# Mutating a nanobody against amicyanin

The target is amicyanin, from Paracoccaceae: MISAKTLRPAIAAIALFAIGATGAWAQDKITVTSEKPVAAADVPADAVVVGIEKMKYLTPEVTIKAGETVYWVNGEVMPHNVAFKKGIVGEDAFRGEMMTKDQAYAITFNEAGSYDYFCTPHPFMRGKVIVE

The starting nanobody, numbered sequentially along its chain: QVQLVESGGGLVQAGGSLRLSCAASGRTGGIEYAGWFRQAPGKEREFVAVVNLRDGRADYAHSVKGRFTISRDNAKNTVYLQMNSLKPEDTAVYYCAVFIRLSPTQYEAYWGQGTQVTVSS

Here is the predicted structure of the unmutated complex.
């Protein structure tokens, strides 16, 4: 008889952690597990990272698989965020928290699609996440 | 080369209001963005609000949106933070910052001295 002791998925731990952010479930296409930005030093070493420097998203188009997380990392003194117009990740517009220098913001994309985003105070700053 | 003078901090009861001011002087050319930040004891400095001085577009930390309003008077080189419905957790030193263009894509931040805001319960 093979024991089922290995079915303690990290997903369950993430789901428990996400219970404190229940409003994020209304955005069916994305999940945000931390309401506030985190230190850039806390970004996992194997994370998909989009750097922000020189008033640009340094990887303006990134491709990931459904269920993967993108970390934006702000390397400059100007604050930046990631925002989606209404209809992109849900019915309402999504406005991420502002990152100061050396902060990161993480978004998990749950559905295949093309997700255009911008920086709220700098709308000429544009990027795209392609989820396969 | 730019000097920032902050004012308007103080002690206020929960539910009350304060208006912070930040006057810029000196070499103010190239100031394109301004913001407010705050630091509570034992915490990292956190973002509060930012405004684009050319078009007035603003954004806020989620914790203050709907209660705080950033505005500017470009003729006076002054930025304001109207703080309404204050809560004890808004207690912090508030810092004004301006962002001066160094190149087509780079900015440098200049900071004020900070003004204490204390919200009593």
């Amino acid at each position: 008889m093979i024991s089922a002791k290995t079915l303690r998925p990290a997903i369950a731990a993430i789901a428990l952690f996400a219970i404190g952010a229940t409003g994020a479930w209304a955005q069916d296409k994305i999940t945000v597990t931390s309401e506030k930005p985190v230190a850039a030093a806390d970004v996992p070493a194997d994370a998909v990272v989009v750097g922000i420097e020189k008033m640009k998203y340094l990887t303006p188009e990134v491709t990931i698989k459904a269920g993967e997380t993108v970390y934006w990392v702000n390397g400059e003194v100007m604050p930046h965020n990631v925002a989606f117009k209404k209809g992109i990740v849900g019915e309402d517009a999504f406005r991420g928290e502002m990152m100061t220098k050396d902060q990161a913001y993480a978004i998990t994309f749950n559905e295949a699609g093309s997700y255009d985003y911008f920086c709220t105070p700098h709308p000429f700053m544009r990027g795209k996440v392609i989820v396969e | 080369q730019v000097q920032l003078v902050e004012s308007g901090g103080g002690l206020v009861q929960a539910g009350g209001s304060l208006r912070l001011s930040c006057a810029a002087s000196g070499r103010t050319g190239g100031i394109e963005y301004a913001g407010w930040f705050r630091q509570a004891p034992g915490k990292e400095r956190e973002f509060v609000a930012v405004v684009n001085l050319r078009d007035g577009r603003a954004d806020y930390a989620h914790s203050v949106k709907g209660r705080f309003t950033i505005s500017r008077d470009n003729a006076k080189n002054t930025v304001y933070l109207q703080m309404n419905s204050l809560k004890p957790e808004d207690t912090a030193v508030y810092y004004c910052a301006v962002f001066i263009r160094l190149s087509p894509t780079q900015y440098e931040a200049y900071w004020g001295q900070g003004t204490q805001v204390t919200v009593s319960s």

All structures and binding effects described here are computed, not measured.

## Trial 1

Problem: What happens when the starting nanobody takes Y33R in CDR1 and F99P in CDR3?

Solution: Predicted binding is greatly reduced. Originally, Y33 rests against the target's M78 and H122, and F99 covers its V77, M78 and P79. Without these rings the nanobody cannot be placed reliably, perhaps because neither replacement covers this largely nonpolar surface. The starting nanobody remains the working design.

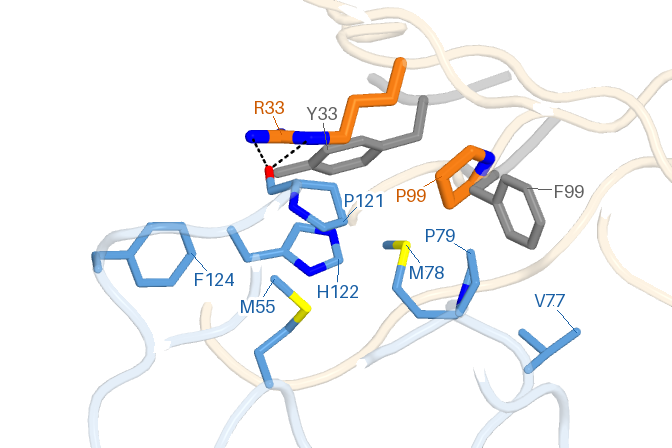
Y33R and F99P near the target's V77, M78, P79 and H122, with old side chains gray, new ones orange and target residues blue. In every panel, a dashed line is a polar contact in that particular model; a bond that most other predictions lack is treated as absent in the text.

## Trial 2

Problem: How does the nanobody fare with D59T in CDR2 and F99I in CDR3?

Solution: The modelled interaction gets much weaker, with no dependable binding position. D59 forms a salt bridge with the target's R95, hydrogen-bonds to N81 and touches T120. Threonine lacks its charge, and isoleucine lacks F99's flat face, so either loss could matter. Both mutations are dropped.

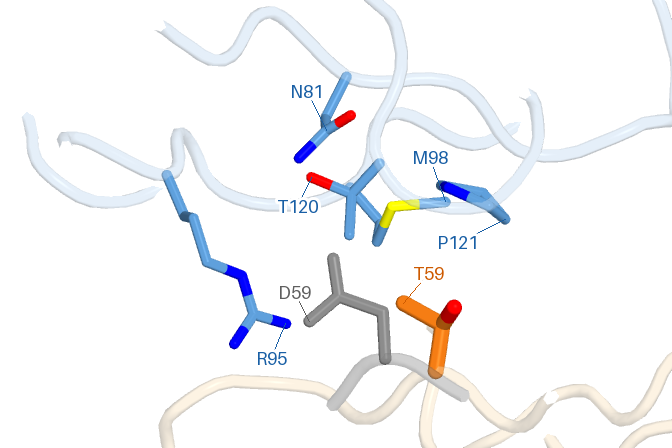
D59T beside the target's N81, R95 and T120.

## Trial 3

Problem: What does D59L do by itself?

Solution: This variant is expected to be a much weaker binder and is set aside. Its placement is uncertain. Leucine resembles aspartate in shape but cannot form its bonds to the target's R95 and N81, and apparently offers too little in exchange.

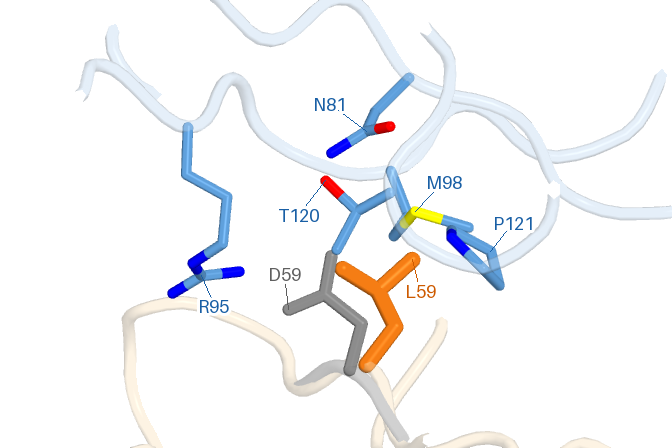
D59L overlaid on the earlier pose, near the target's N81, R95 and T120.

## Trial 4

Problem: What follows from pairing V50F in CDR2 with Y107N in CDR3?

Solution: Predicted binding is reduced, so the working design stands. V50 touches the target's P121, while F50 also reaches M78 and P79. However, N107 keeps only M78 of the two target methionines, M55 and M78, that Y107 lies against, and the nanobody's R57 loses P121. These losses may outweigh the gain, though neither mutation is tested alone.

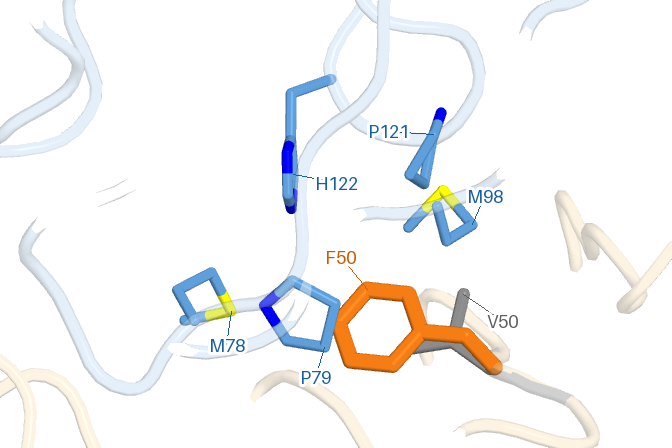
V50F among the target's M78, P79 and P121.

## Trial 5

Problem: How does D59Q combined with Y107I affect the interaction?

Solution: The modelled interaction becomes far weaker, and the pair is discarded. No clear complex emerges. Glutamine can hydrogen-bond but cannot make D59's salt bridge with the target's R95, while isoleucine may span M55 and M78 less well than tyrosine.

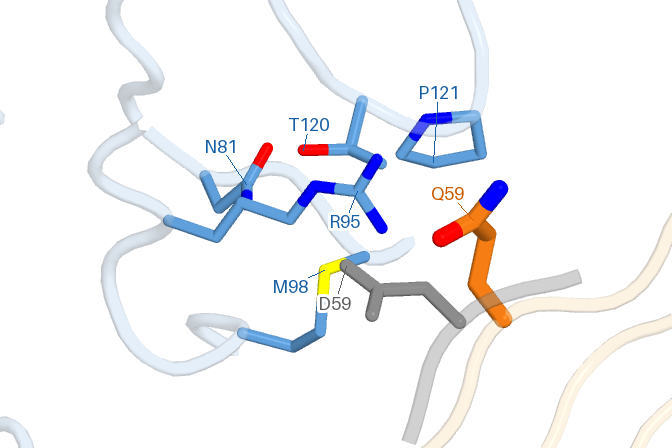
D59Q near the target's N81, R95 and T120.

## Trial 6

Problem: What is the effect of Y33W together with D59Y?

Solution: Predicted binding is improved, and this becomes the working design. W33 retains the target's M78 and H122 and adds P121. Y59 gives up the bonds to N81 and R95 but lies against both T120 and P121. Aromatic faces stack well on proline, which may repay the lost polar contacts, although credit cannot be divided between the mutations.

In the framework, E44 gains contact with the target's A39, and both E44 and the backbone of R45 hydrogen-bond to its Q103. Meanwhile the nanobody's V50 loses P121, and its R57 loses P121 and P123.

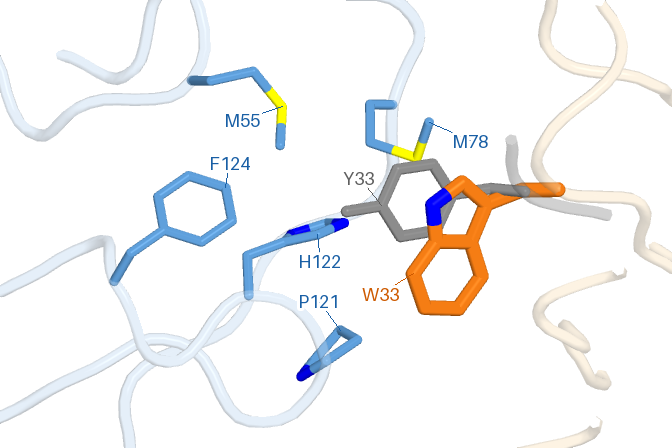
Y33W beside the target's M78, P121 and H122.

## Trial 7

Problem: What happens if T105Y is introduced alone in CDR3?

Solution: The result is expected to be a far weaker binder and is not kept. Tyrosine touches the target's K54, just as threonine does. Elsewhere, the nanobody's E44 loses its hydrogen bond to Q103, and its H62 no longer rests against R95. The local contacts do not explain so large a drop.

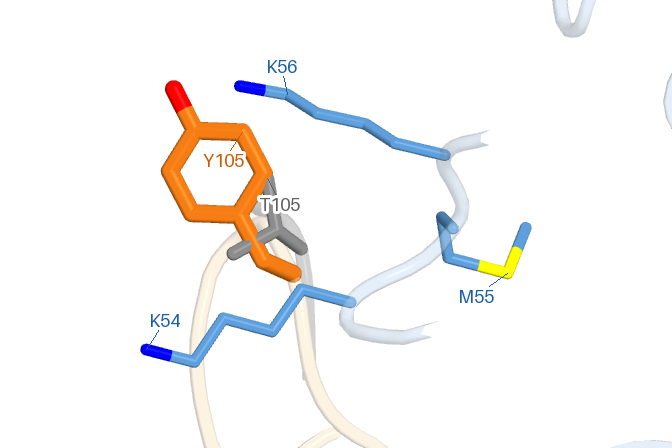
T105Y near the target's K54, M55 and K56.

## Trial 8

Problem: How does the working design respond to Y59V and F99S?

Solution: Predicted binding falls sharply, and no reliable arrangement is found. Two rings give way to small side chains, probably leaving the target's T120 and P121 poorly covered on one side and V77, M78 and P79 on the other. Neither mutation is retained.

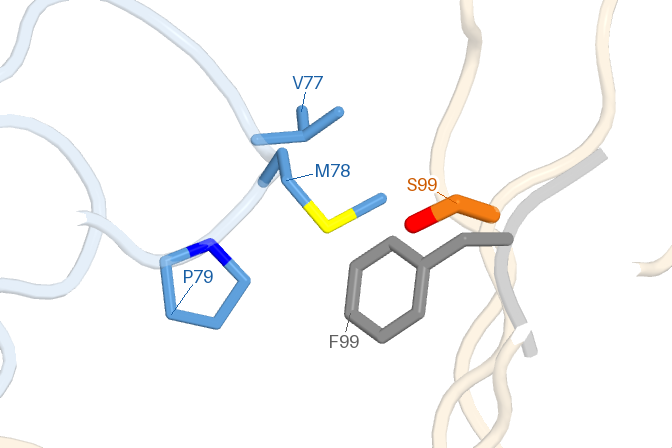
F99S overlaid on the earlier pose, by the target's V77, M78 and P79.

## Trial 9

Problem: What comes of restoring aspartate with Y59D while also making F99W?

Solution: The modelled interaction gets much weaker, leaving the working design as it is. The complex is too uncertain to show whether the salt bridge to the target's R95 returns. Aspartate is tolerated in the starting nanobody, so tryptophan may fit poorly against V77, M78 and P79, but losing Y59's ring could also contribute.

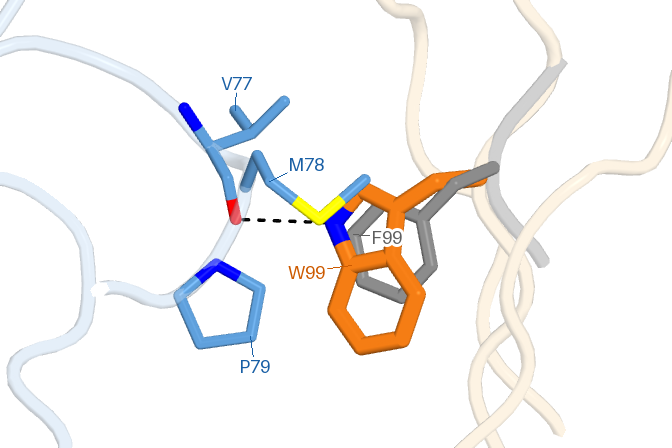
F99W against the target's V77, M78 and P79.

## Trial 10

Problem: How do two charged CDR3 mutations, T105R and Y107E, fare?

Solution: Predicted binding is greatly reduced, with no trustworthy placement. Arginine puts a positive charge where T105 meets the target's K54, which could cause repulsion. Glutamate replaces a ring against M55 and M78, where burying a charge is probably costly. Both are rejected.

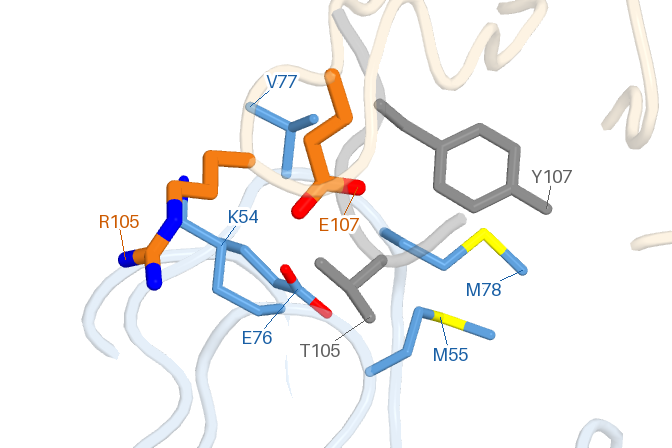
T105R and Y107E near the target's K54, M55 and M78.

## Trial 11

Problem: What does Y59W do when combined with T105Y?

Solution: This variant is expected to be a stronger binder and takes over as the working design. W59 keeps tyrosine's contacts with the target's T120 and P121, using a broader ring. Y105 reaches M55 as well as K54, and the neighbouring Q106 now touches K54 too. The nanobody's E44 loses A39 and Q103.

T105Y alone greatly reduces predicted binding in trial 7, so its effect seems to depend on context. W59 may allow a seating that brings Y105 onto M55, or may simply outweigh its cost.

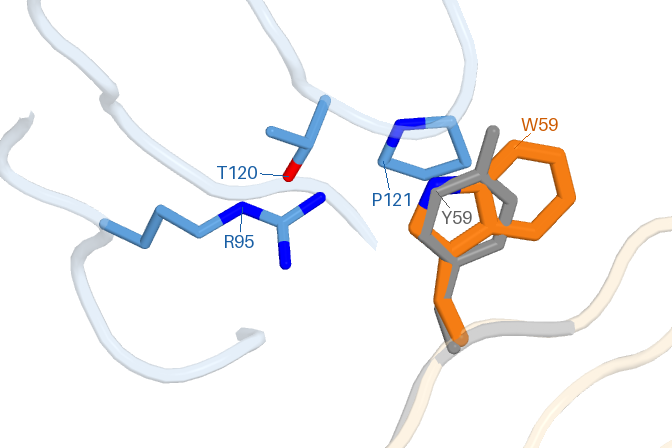
Y59W beside the target's R95, T120 and P121.

## Trial 12

Problem: What results from F99N and A109W, both in CDR3?

Solution: The modelled interaction weakens greatly, and the nanobody has no well-defined position. Asparagine puts a small polar group where phenylalanine covers the target's V77, M78 and P79. A109 already touches V77, so tryptophan may crowd that spot. The pair is not carried forward.

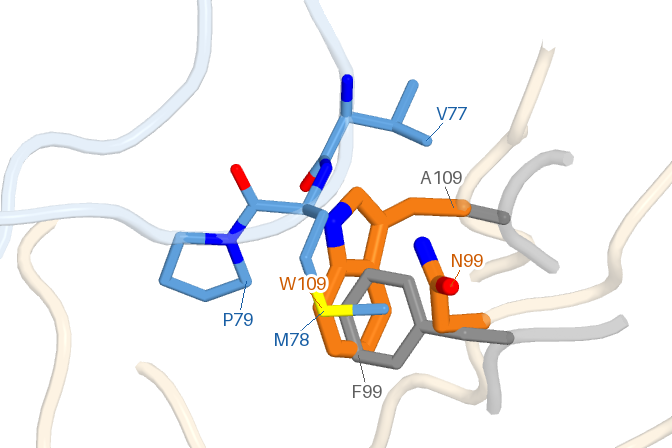
F99N and A109W overlaid on the earlier pose, near the target's V77, M78 and P79.

## Trial 13

Problem: How does W33R fare alongside F99A?

Solution: A much weaker binder is expected, so the working design is unchanged. No convincing complex forms in the model. Arginine is probably a poor substitute for W33's broad face against the target's M78, P121 and H122, and alanine is too short to fill F99's place.

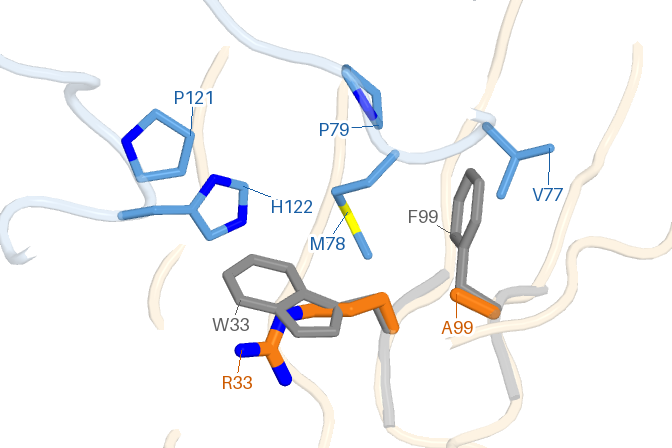
W33R and F99A overlaid on the earlier pose, by the target's V77, M78, P79, P121 and H122.

## Trial 14

Problem: What is the effect of Y105F with Y107T?

Solution: Predicted binding drops steeply, and both mutations are discarded. The placement becomes uncertain. Y105F removes only a hydroxyl from the ring by the target's K54 and M55, whereas Y107T removes the whole ring from M55 and M78. The latter seems the likelier cause, but this pairing cannot establish that.

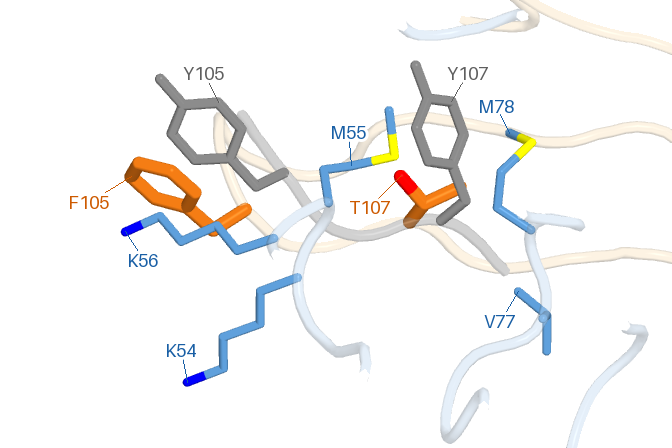
Y105F and Y107T near the target's K54, M55 and M78.

## Trial 15

Problem: What happens with F99L as the only mutation?

Solution: The modelled interaction gets far weaker, with no reliable binding position, and F99 stays. Leucine is also hydrophobic, so nonpolar character alone appears insufficient against the target's V77, M78 and P79. Phenylalanine's size and flat shape probably matter, consistent with every other replacement tried here.

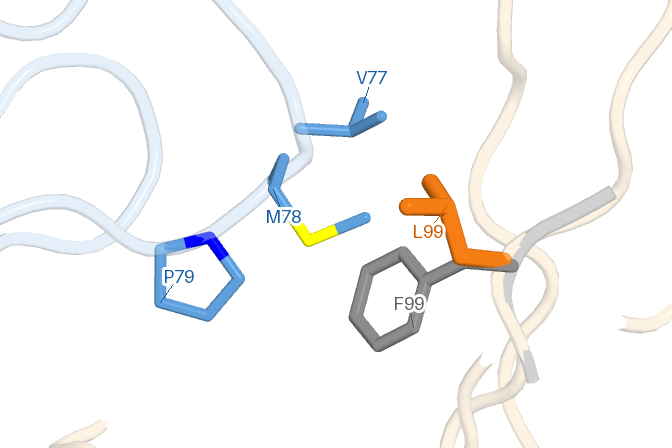
F99L overlaid on the earlier pose, beside the target's V77, M78 and P79.

## Trial 16

Problem: How does V50L alone change the interaction?

Solution: Predicted binding is improved, and L50 joins the working design. V50 has no steady target contact at this stage, whereas the longer leucine reaches the target's P79 and P121. It likely fills a nonpolar gap between these prolines. Phenylalanine also reaches them in trial 4, but Y107N obscures its effect there.

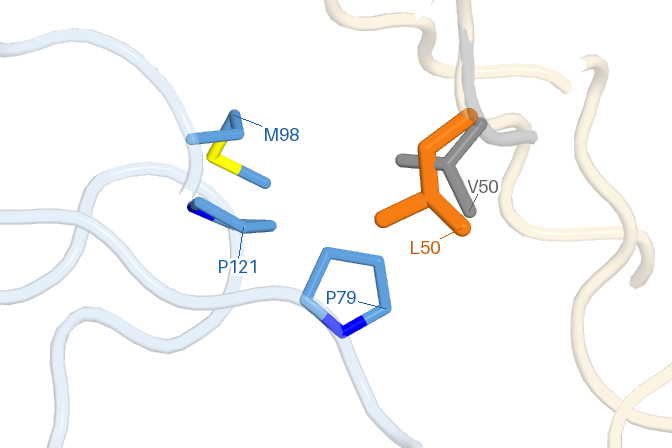
V50L near the target's P79, M98 and P121.

## Trial 17

Problem: What follows from combining W33F with F99L?

Solution: This variant is expected to be a much weaker binder and is dropped. It cannot be positioned with any certainty. Phenylalanine offers less surface than W33 to the target's M78, P121 and H122, but F99L already causes a large predicted loss alone, so little can be concluded about W33F.

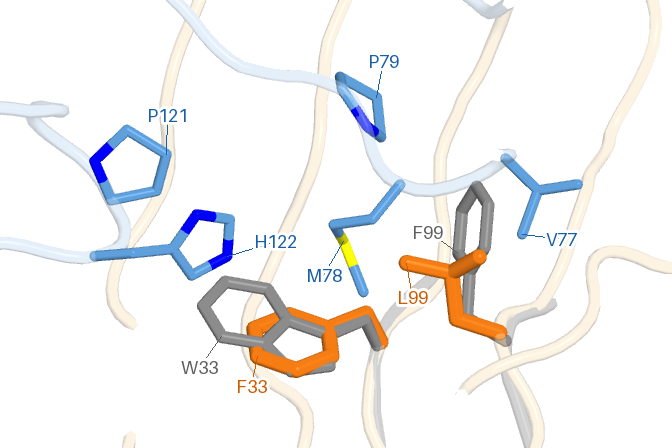
W33F and F99L overlaid on the earlier pose, near the target's V77, M78, P79, P121 and H122.

## Trial 18

Problem: How do L50R and R57K, both in CDR2, affect the nanobody?

Solution: Predicted binding is greatly reduced, and neither mutation is adopted. No dependable complex emerges. R57 only grazes the target's T120, and lysine preserves its charge. Suspicion therefore falls mainly on L50R, which puts a long, charged side chain at the nonpolar spot between P79 and P121.

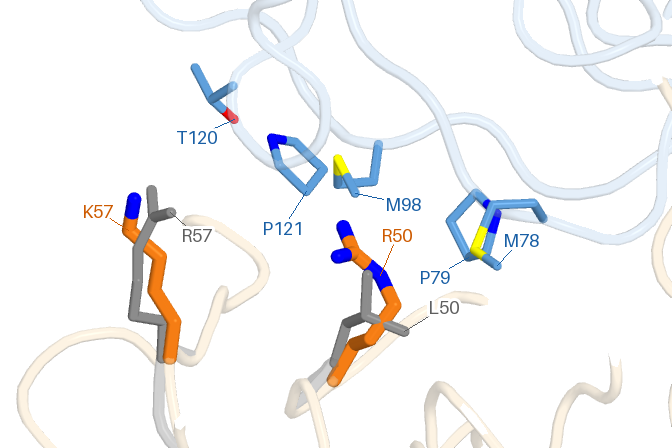
L50R and R57K overlaid on the earlier pose, by the target's P79, T120 and P121.

## What the target wants from a binder

The best design overall comes from trial 16: QVQLVESGGGLVQAGGSLRLSCAASGRTGGIEWAGWFRQAPGKEREFVALVNLRDGRAWYAHSVKGRFTISRDNAKNTVYLQMNSLKPEDTAVYYCAVFIRLSPYQYEAYWGQGTQVTVSS

It differs from the start by Y33W, V50L, D59W and T105Y. It is expected to be a much stronger binder, and its interface is modelled with confidence.

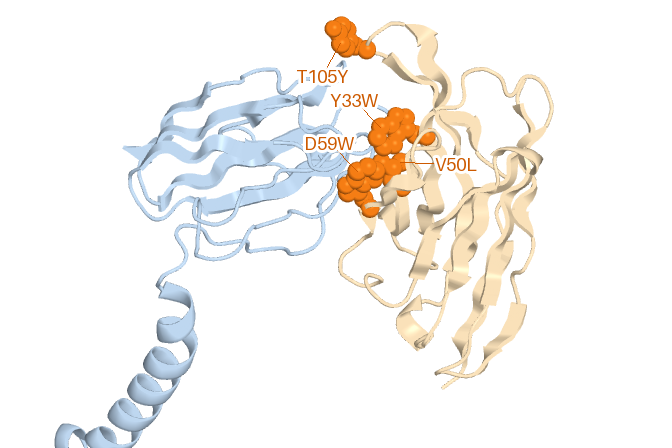
The final complex, with the target pale blue, the nanobody pale orange and the side chains that differ from the start as orange spheres.

The predictions favor aromatic cover over the target's methionines and prolines. The nanobody's F99 lies on V77, M78 and P79, and its Y107 spans M55 and M78. Around the target's P121, the preferred combination is large rings at nanobody positions 33 and 59 with leucine at 50. Y105, against K54 and M55, is supported only together with W59.

The framework contributes through side chains that are never varied. F37 and F47 rest on the target's P79, E46 forms a salt bridge with its K36, and H62 hydrogen-bonds with its R95 and E97.

The predictions disfavor replacing F99, even with leucine, and trading aspartate for leucine at 59. On weaker evidence from paired mutations, they also argue against removing Y107's ring, enlarging A109, or placing charges at 33, 50, 105 or 107.